# Designing a minibinder against a Burkholderia ankyrin repeat protein

The target was an ankyrin repeat domain-containing protein from Burkholderia.

Target sequence: MTTATLNALRDALSNDDFDTISSLIKEIRGTSVLNVALDGNGRTALMTAILYGCSVKTVARLLFAGADLNARNIHGRTAFHEAVRLADDVNTEGIVKLFINAGADLDAIDNDGWSVRDRLDDMGYTMTNLAIAA

Starting minibinder: MSPAARAFRELFPRAPAHALRAAVRLAFAAYLDRNPRPPGGRPPFRPEDLPLEDLIDQLYERAPLEALRRKYGPR

Predicted complex (target, then binder):
């Protein structure tokens, strides 16, 4: 994986540039490159999309391309942990549903001892509330 | 637009909305990394729950101020 490709992907994610992201994914599909860390915090492309608030469409594109839902950054957090930690009222509900449908483990524990389920409970979101919104 | 994003727009008036939103999220993520268990242990603070100055400080720490002002700052 070249540094130029990683930089291009990070830049495209920072702008939620779906067409550029899709083109880059075509170049790296079927390799381990999709799941390498893009920064010093160990964030994968999936986590980076979450960080920058990319749309559910972009996050789905990464997942369907083979992004590893279980990869962990330097804090032991998966993309799902990050999604609930950086929750907003624009994308979070759609991303939560997407990750659950993709088989994400709600009970995986980060280095701070928190699960996604714990954080959803702390936020006042219940699985019932998420299902009602669906 | 959130209060934090409106404040960041004043600092970077030429920034598109997605860049402002990304900047707020980057600053908020940096704050949370410094404070992994916010007061109350409860629900992740939204950016608007933090003093604006704390968010601005995190943004400046993560990116060169002069480069941001050149790209998105006032003319």
């Amino acid at each position: 994986m070249t540094t130029a490709t990683l930089n291009a992907l990070r830049d495209a994610l920072s702008n939620d540039d779906f067409d550029t992201i899709s083109s880059l994914i075509k170049e790296i599909r079927g390799t381990s490159v999709l799941n390498v860390a893009l920064d010093g915090n160990g964030r994968t492309a999936l986590m980076t999309a979450i960080l920058y608030g990319c749309s559910v469409k972009t996050v789905a594109r990464l997942l369907f391309a083979g992004a590893d839902l279980n990869a962990r950054n330097i804090h032991g957090r998966t993309a799902f942990h990050e999604a609930v930690r950086l929750a907003d009222d624009v994308n979070t509900e759609g991303i939560v549903k997407l990750f659950i449908n993709a088989g994400a483990d709600l009970d995986a524990i980060d280095n701070d001892g928190w699960s996604v389920r714990d954080r959803l409970d702390d936020m006042g979101y219940t699985m019932t509330n998420l299902a009602i919104a669906a | 637009m959130s209060p934090a994003a409106r404040a960041f727009r004043e600092l970077f008036p030429r920034a598109p909305a997605h860049a402002l939103r990304a900047a707020v999220r980057l600053a908020f993520a940096a704050y949370l990394d410094r404070n992994p268990r916010p007061p109350g242990g409860r629900p992740p603070f939204r950016p608007e729950d933090l003093p604006l100055e704390d968010l601005i400080d995190q943004l400046y720490e993560r990116a060169p101020l002069e480069a941001l002002r050149r790209k998105y700052g006032p003319r």

Every structure and outcome here came from computation, with no assay behind it.

1. With A29I+R37L, predicted binding was weaker than for the starting design. A29, in the binder's second helix, had rested against target L86, and R37, in the following loop, against target W114. The variant could not be placed confidently on the target. Isoleucine may have crowded a spot suited to alanine, but the loop mutation could also have been responsible.

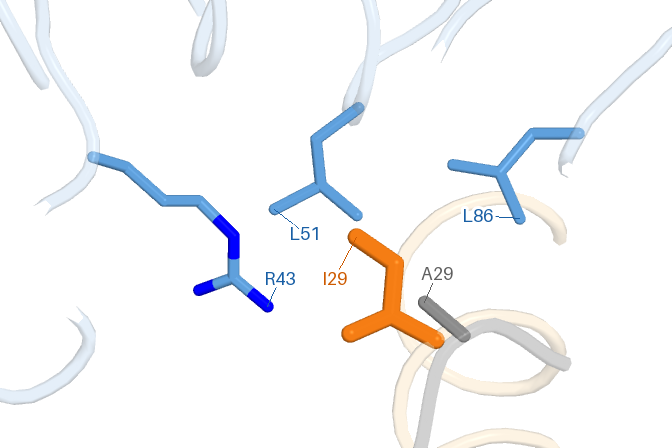
A29I on the earlier pose, near target R43, L51 and L86, with the old side chain gray, the new one orange and target residues blue. In every panel, a dashed line is a polar contact in that particular model; the description keeps to bonds found in a majority of the models.

2. H18R+A22V+P43R+F45K was expected to enhance affinity and became the best design so far. In helix 2, H18 had reached only target N15, whereas the longer arginine hydrogen-bonded to the backbone of target L13, S14, N15 and Y52 and lay against N15 and D16. V22 kept alanine's contact with target Y52. In the binder's loop, P43 had only grazed the target and F45 had made no lasting contact. Their replacements, R43 and K45, hydrogen-bonded to the backbone of target R85 and D122 respectively, although the arginine sat near the similarly charged target R119. The added hydrogen bonds probably helped, but no single mutation could be credited.

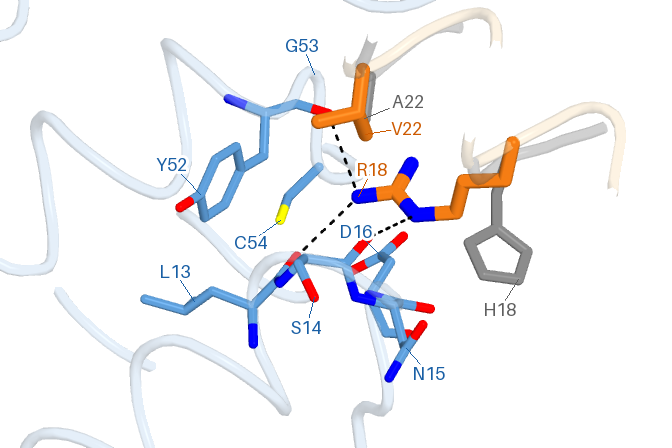
H18R and A22V, with target L13 to D16 and Y52 to C54.

3. L26V+R62E ranked higher, and both mutations were kept. In helix 2, valine touched target L51 and Y52 just as leucine had. Position 62, in helix 3, stayed clear of the target with either charge, and binder R18 lost its hydrogen bond to the target N15 backbone. The contacts did not explain the gain.

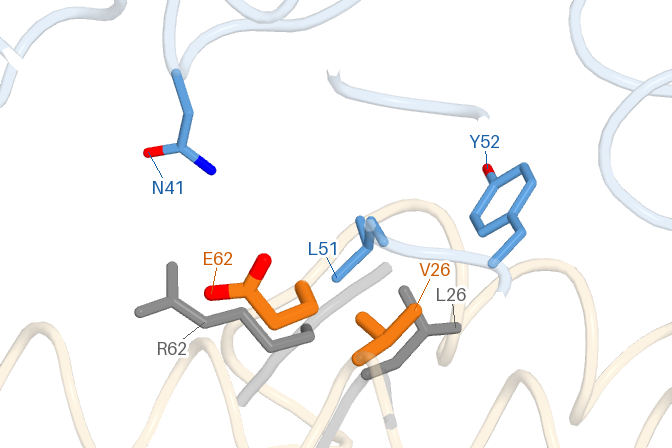
L26V and R62E, with target N41, L51 and Y52.

4. For R21Q+R25L+V26R+A29T, predicted affinity was far lower, and no reliable complex emerged. All four positions lay in helix 2. Binder R21 and R25 had both formed salt bridges with target D88. R21 had also hydrogen-bonded to the backbone of target G53, and R25 to that of I50, L51 and L86. The variant removed both charges and put polar side chains at 26 and 29, which had faced target L51, Y52 and L86. Any of these changes could have been costly.

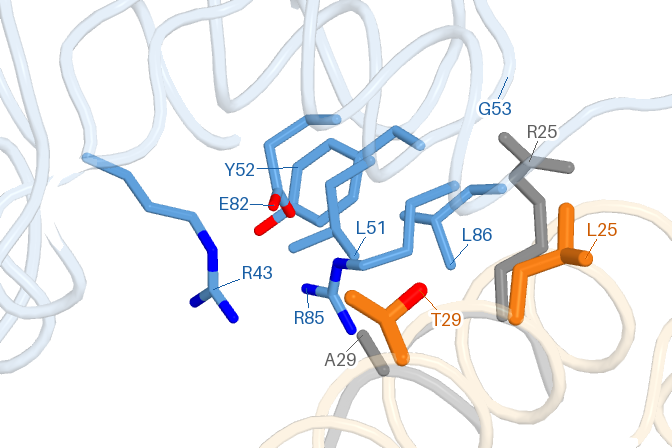
R25L and A29T on the earlier pose, with target residues including L51, Y52, R85 and L86.

5. R18K+R25N+R43Q also ranked much lower, leaving the binding mode uncertain. Arginine's guanidinium group can donate hydrogen bonds to several backbone carbonyls at once, and binder R18 and R25 had each engaged a cluster of target backbone groups. Lysine kept the charge without that geometry, and asparagine lacked both charge and reach. Any relief from removing the loop's positive charge near target R119 evidently did not compensate.

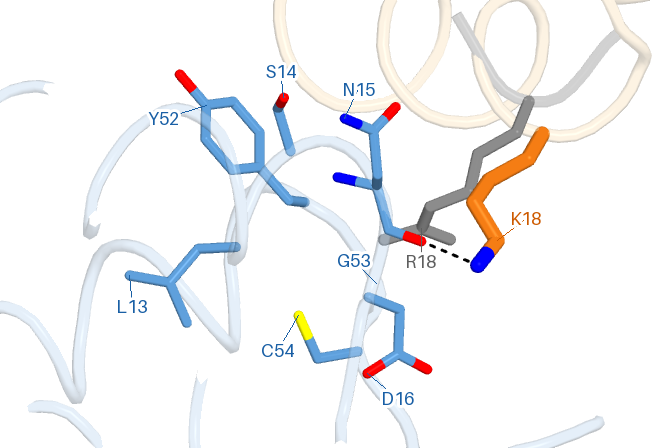
R18K, with target L13 to D16 and Y52 to C54.

6. A17E+A67E left predicted affinity about the same and was not adopted. Position 17, in helix 2, had no steady contact before or after. In helix 4, the new E67 came near target D11, a like charge, while binder R43 gained a contact with target W114. Neither registered in the outcome.

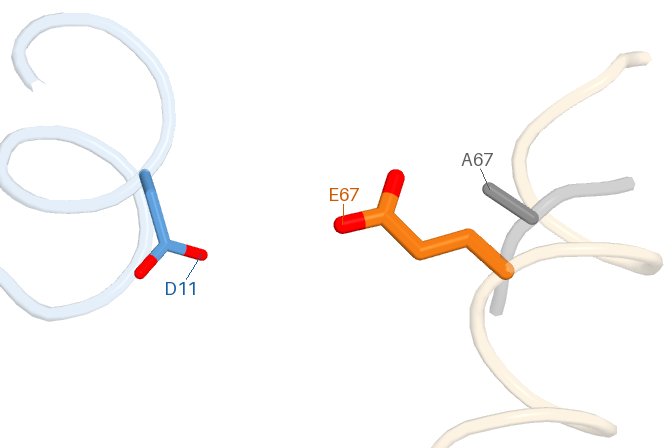
A67E, with target D11.

7. The ranking barely moved with I56L+A67E, so the best design so far stood. Position 56, in helix 3, stayed off the interface with either side chain. This time E67 did too, suggesting that its approach to target D11 was not a fixed feature.

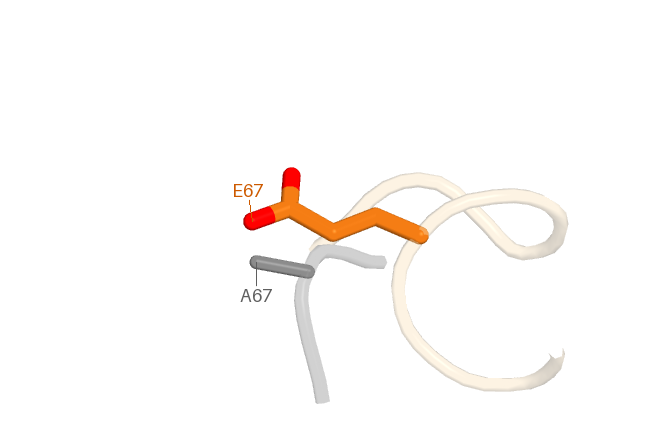
A67E, with the old binder laid onto the new pose and no target residue close enough to draw.

8. Predicted binding was much weaker with R21K+R25I+D33P+E62Q, which gave no dependable pose. Binder K21 retained a positive charge, but I25 could reproduce neither arginine's hydrogen bonds nor its salt bridge to target D88. D33, in helix 2, had paired with target R77 and R85 and touched H75. Proline removed that charge and may have distorted the helix. Position 62 had been outside the interface, making it a less likely cause.

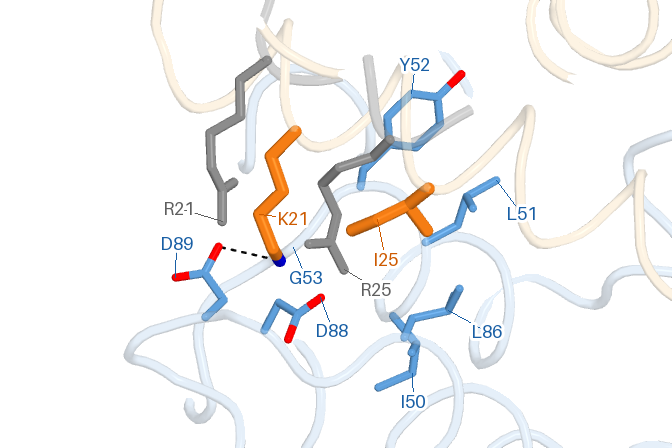
R25I and R21K, with target I50 to G53, L86, D88 and D89.

9. R25L+P36R was expected to reduce affinity sharply, and the binder again lacked a convincing placement. P36, in the loop, had only brushed target D112, so the loss of binder R25 was the likelier explanation. Leucine offered nothing to the target's backbone carbonyls or to D88.

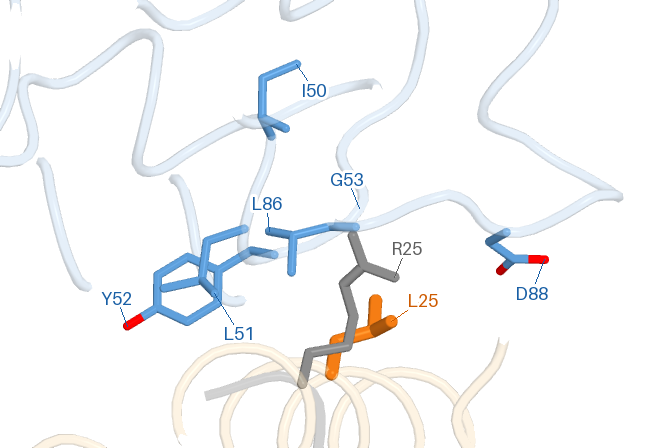
R25L, with target I50 to G53, L86 and D88.

10. R21A+R25Y+D33Y ranked far below the best design so far, with no trustworthy complex. It removed the helix 2 partners of target D88, R77 and R85 together. Tyrosine can form hydrogen bonds, but its neutral ring was presumably a poor substitute at either charged site.

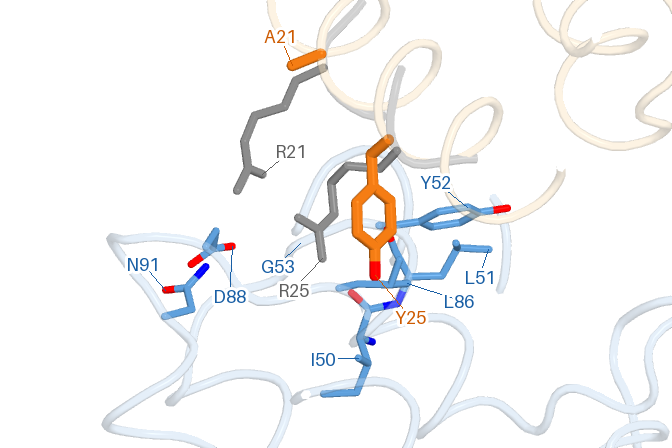
R25Y and R21A on the earlier pose, with target residues including I50 to G53, L86 and D88.

11. With R25F+D33I, predicted affinity was again much lower and the pose unresolved. Binder R21 remained, yet it was not enough once positions 25 and 33 became hydrophobic. Greasy side chains at these sites would probably leave the target's charges and backbone carbonyls without partners.

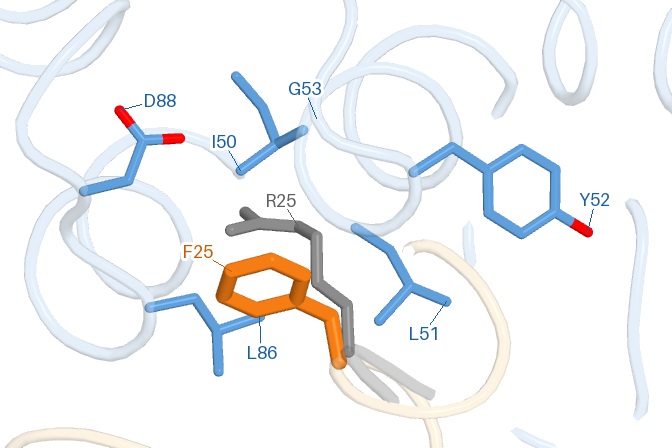
R25F on the earlier pose, with target I50 to G53, L86 and D88.

12. V22R+V26L+K45P+G73R gave far weaker predicted binding, and the binder shifted on the target. R22 still touched target Y52 and added a hydrogen bond to the S14 backbone. However, binder R18 lost its bonds to target L13 and S14 and its contact with N15, so the two arginines may have competed for one site. P45 gave up lysine's hydrogen bond to target D122 and its contact with M123. L26 retained its contacts with target L51 and Y52, and loop position 73 remained clear of the target.

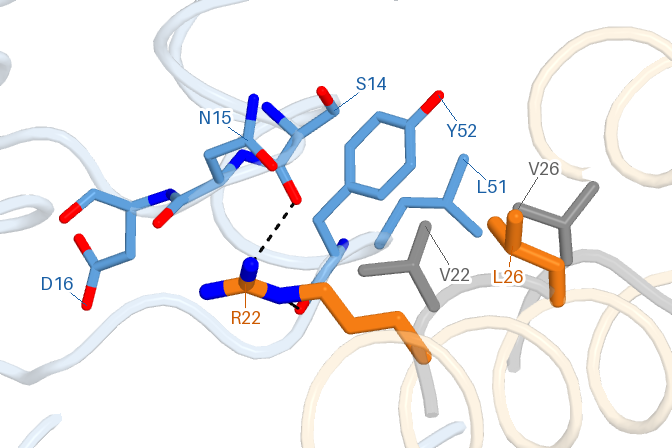
V22R and V26L, with target S14 to D16, L51 and Y52.

13. Predicted affinity was higher for Q58G+A67E, which became the best design so far. Neither position, in helices 3 and 4, held a contact before or after. Elsewhere, the backbone of binder R37 gained a hydrogen bond to target W114, and binder P39 settled against target G113 and W114. A67E had appeared in two neutral variants, which pointed tentatively to glycine indirectly helping the loop to seat, though Q58G was never tried alone.

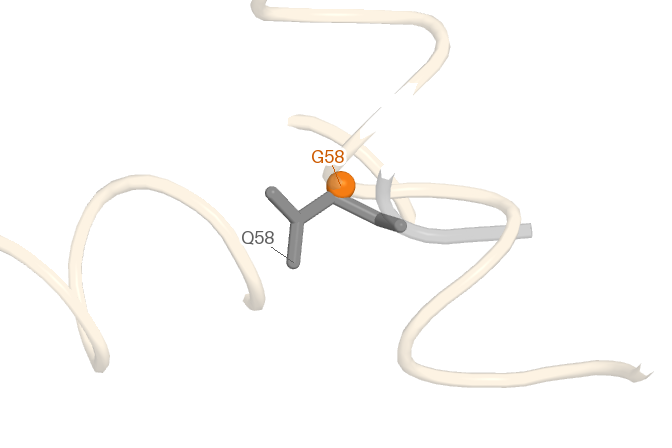
Q58G, with no target residue close enough to draw.

14. A29F+D33H was expected to reduce affinity greatly, and no confident arrangement was found. Phenylalanine put a large ring where binder A29 had fitted against target L86. Histidine removed the negative charge that had paired with target R77 and R85. Crowding, lost salt bridges or both could have accounted for the drop.

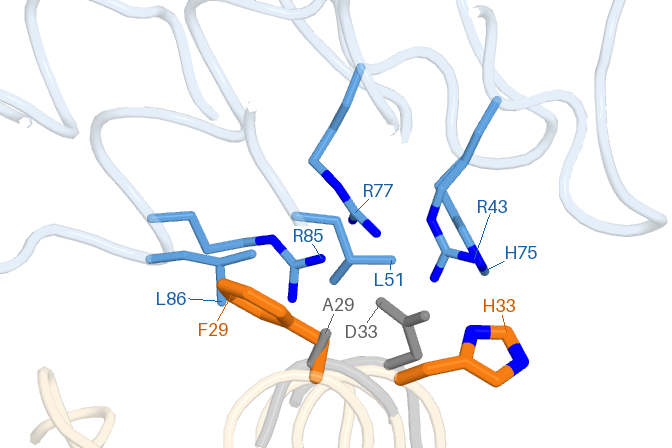
A29F and D33H on the earlier pose, with target R43, L51, H75, R77, R85 and L86.

15. A17E+I56L ranked about level with the best design so far and was set aside. Neither residue engaged the target. In the loop, binder P36 gained a contact with target D112, while binder R43 lost its hydrogen bond to the target R85 backbone, with no evident net effect.

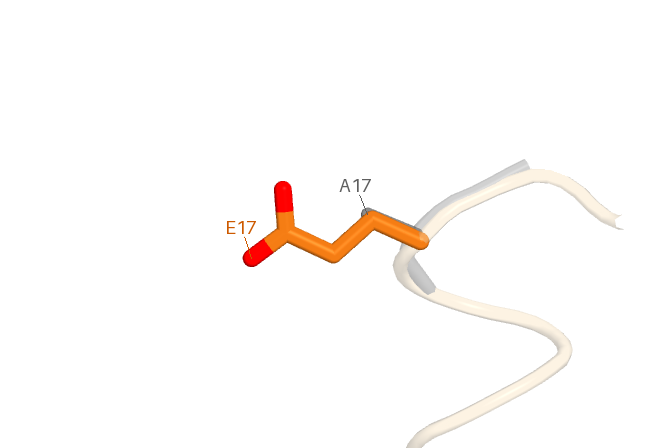
A17E, with no target residue close enough to draw.

16. With A17E+G41S+I56L, predicted binding was stronger, and all three mutations were carried forward. None of these positions held a target contact before or after. The previous variant had differed only in lacking G41S, so in this background the gain traced to the serine. It may have restrained the binder's loop, since serine is less flexible than glycine, but the contacts gave no explanation.

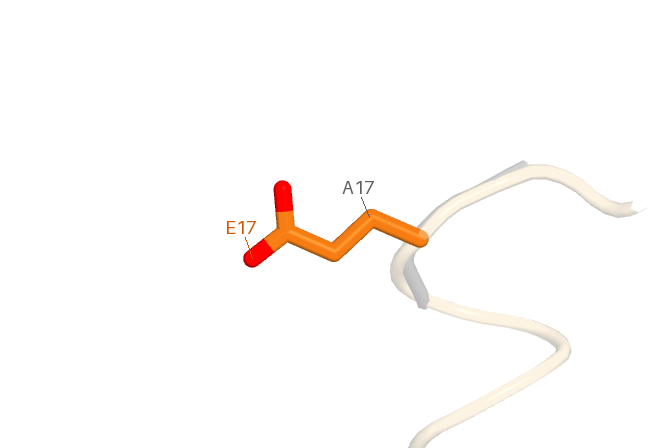
A17E, shown without target residues because none lay close enough.

17. R18N+V26I+F28I+A29V, all in helix 2, ranked far lower. N18 only skimmed target S14 and N15, without arginine's hydrogen bonds. I26 kept target L51 but lost Y52, I28 still met L86, and V29 touched both L51 and L86. Binder R25 and R43 lost their bonds to the backbone of target L86 and R85 respectively. New contacts appeared, from binder R25, L32 and R37 to target D89, R85 and W114, but did not make up the difference. Losing R18 and slightly displacing the helix were both plausible causes.

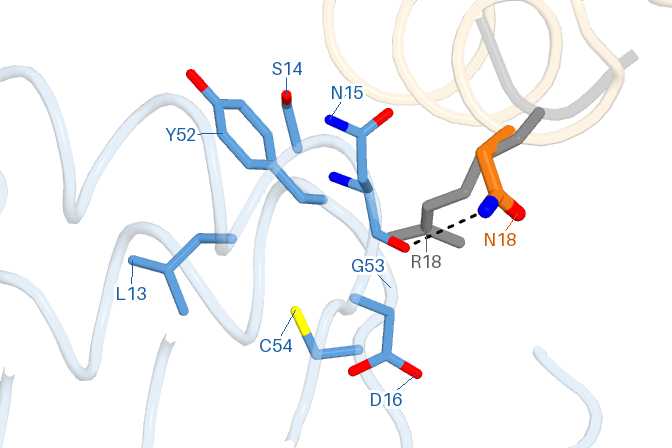
R18N, with target L13 to D16 and Y52 to C54.

The best design overall was variant 16, which ranked far higher than the start and had a confidently predicted interface.

Final sequence: MSPAARAFRELFPRAPERALRVAVRVAFAAYLDRNPRPPGSRRPKRPEDLPLEDLLDGLYEEAPLEELRRKYGPR

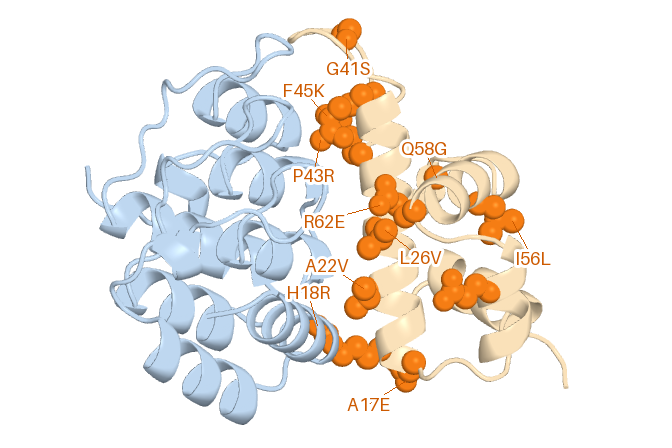
The final complex, with the target pale blue, the binder pale orange and side chains that differ from the start as orange spheres.

For this target, the predictions favored a helix with charged anchors around a compact hydrophobic face. Binder R18 engaged the backbone of target L13, S14 and Y52. R25 engaged the backbone of I50, L51 and L86 and the charge of D88, while D33 paired with target R77 and R85. Between these anchors, valines at 22 and 26 suited the target's L51 and Y52 patch, F28 and a small A29 covered L86, and L32 lay against R85. The binder's loop extended the interface, with R37 and P39 at target W114 and with basic residues at 43 and 45 forming salt bridges to target D122.

The predictions argued against replacing R18, R25 or D33, enlarging A29, or putting arginine at 22 or 26. Every such variant ranked lower, although each carried other mutations too. They also favored exploring positions away from the interface, where a change such as G41S raised predicted affinity without a contact of its own.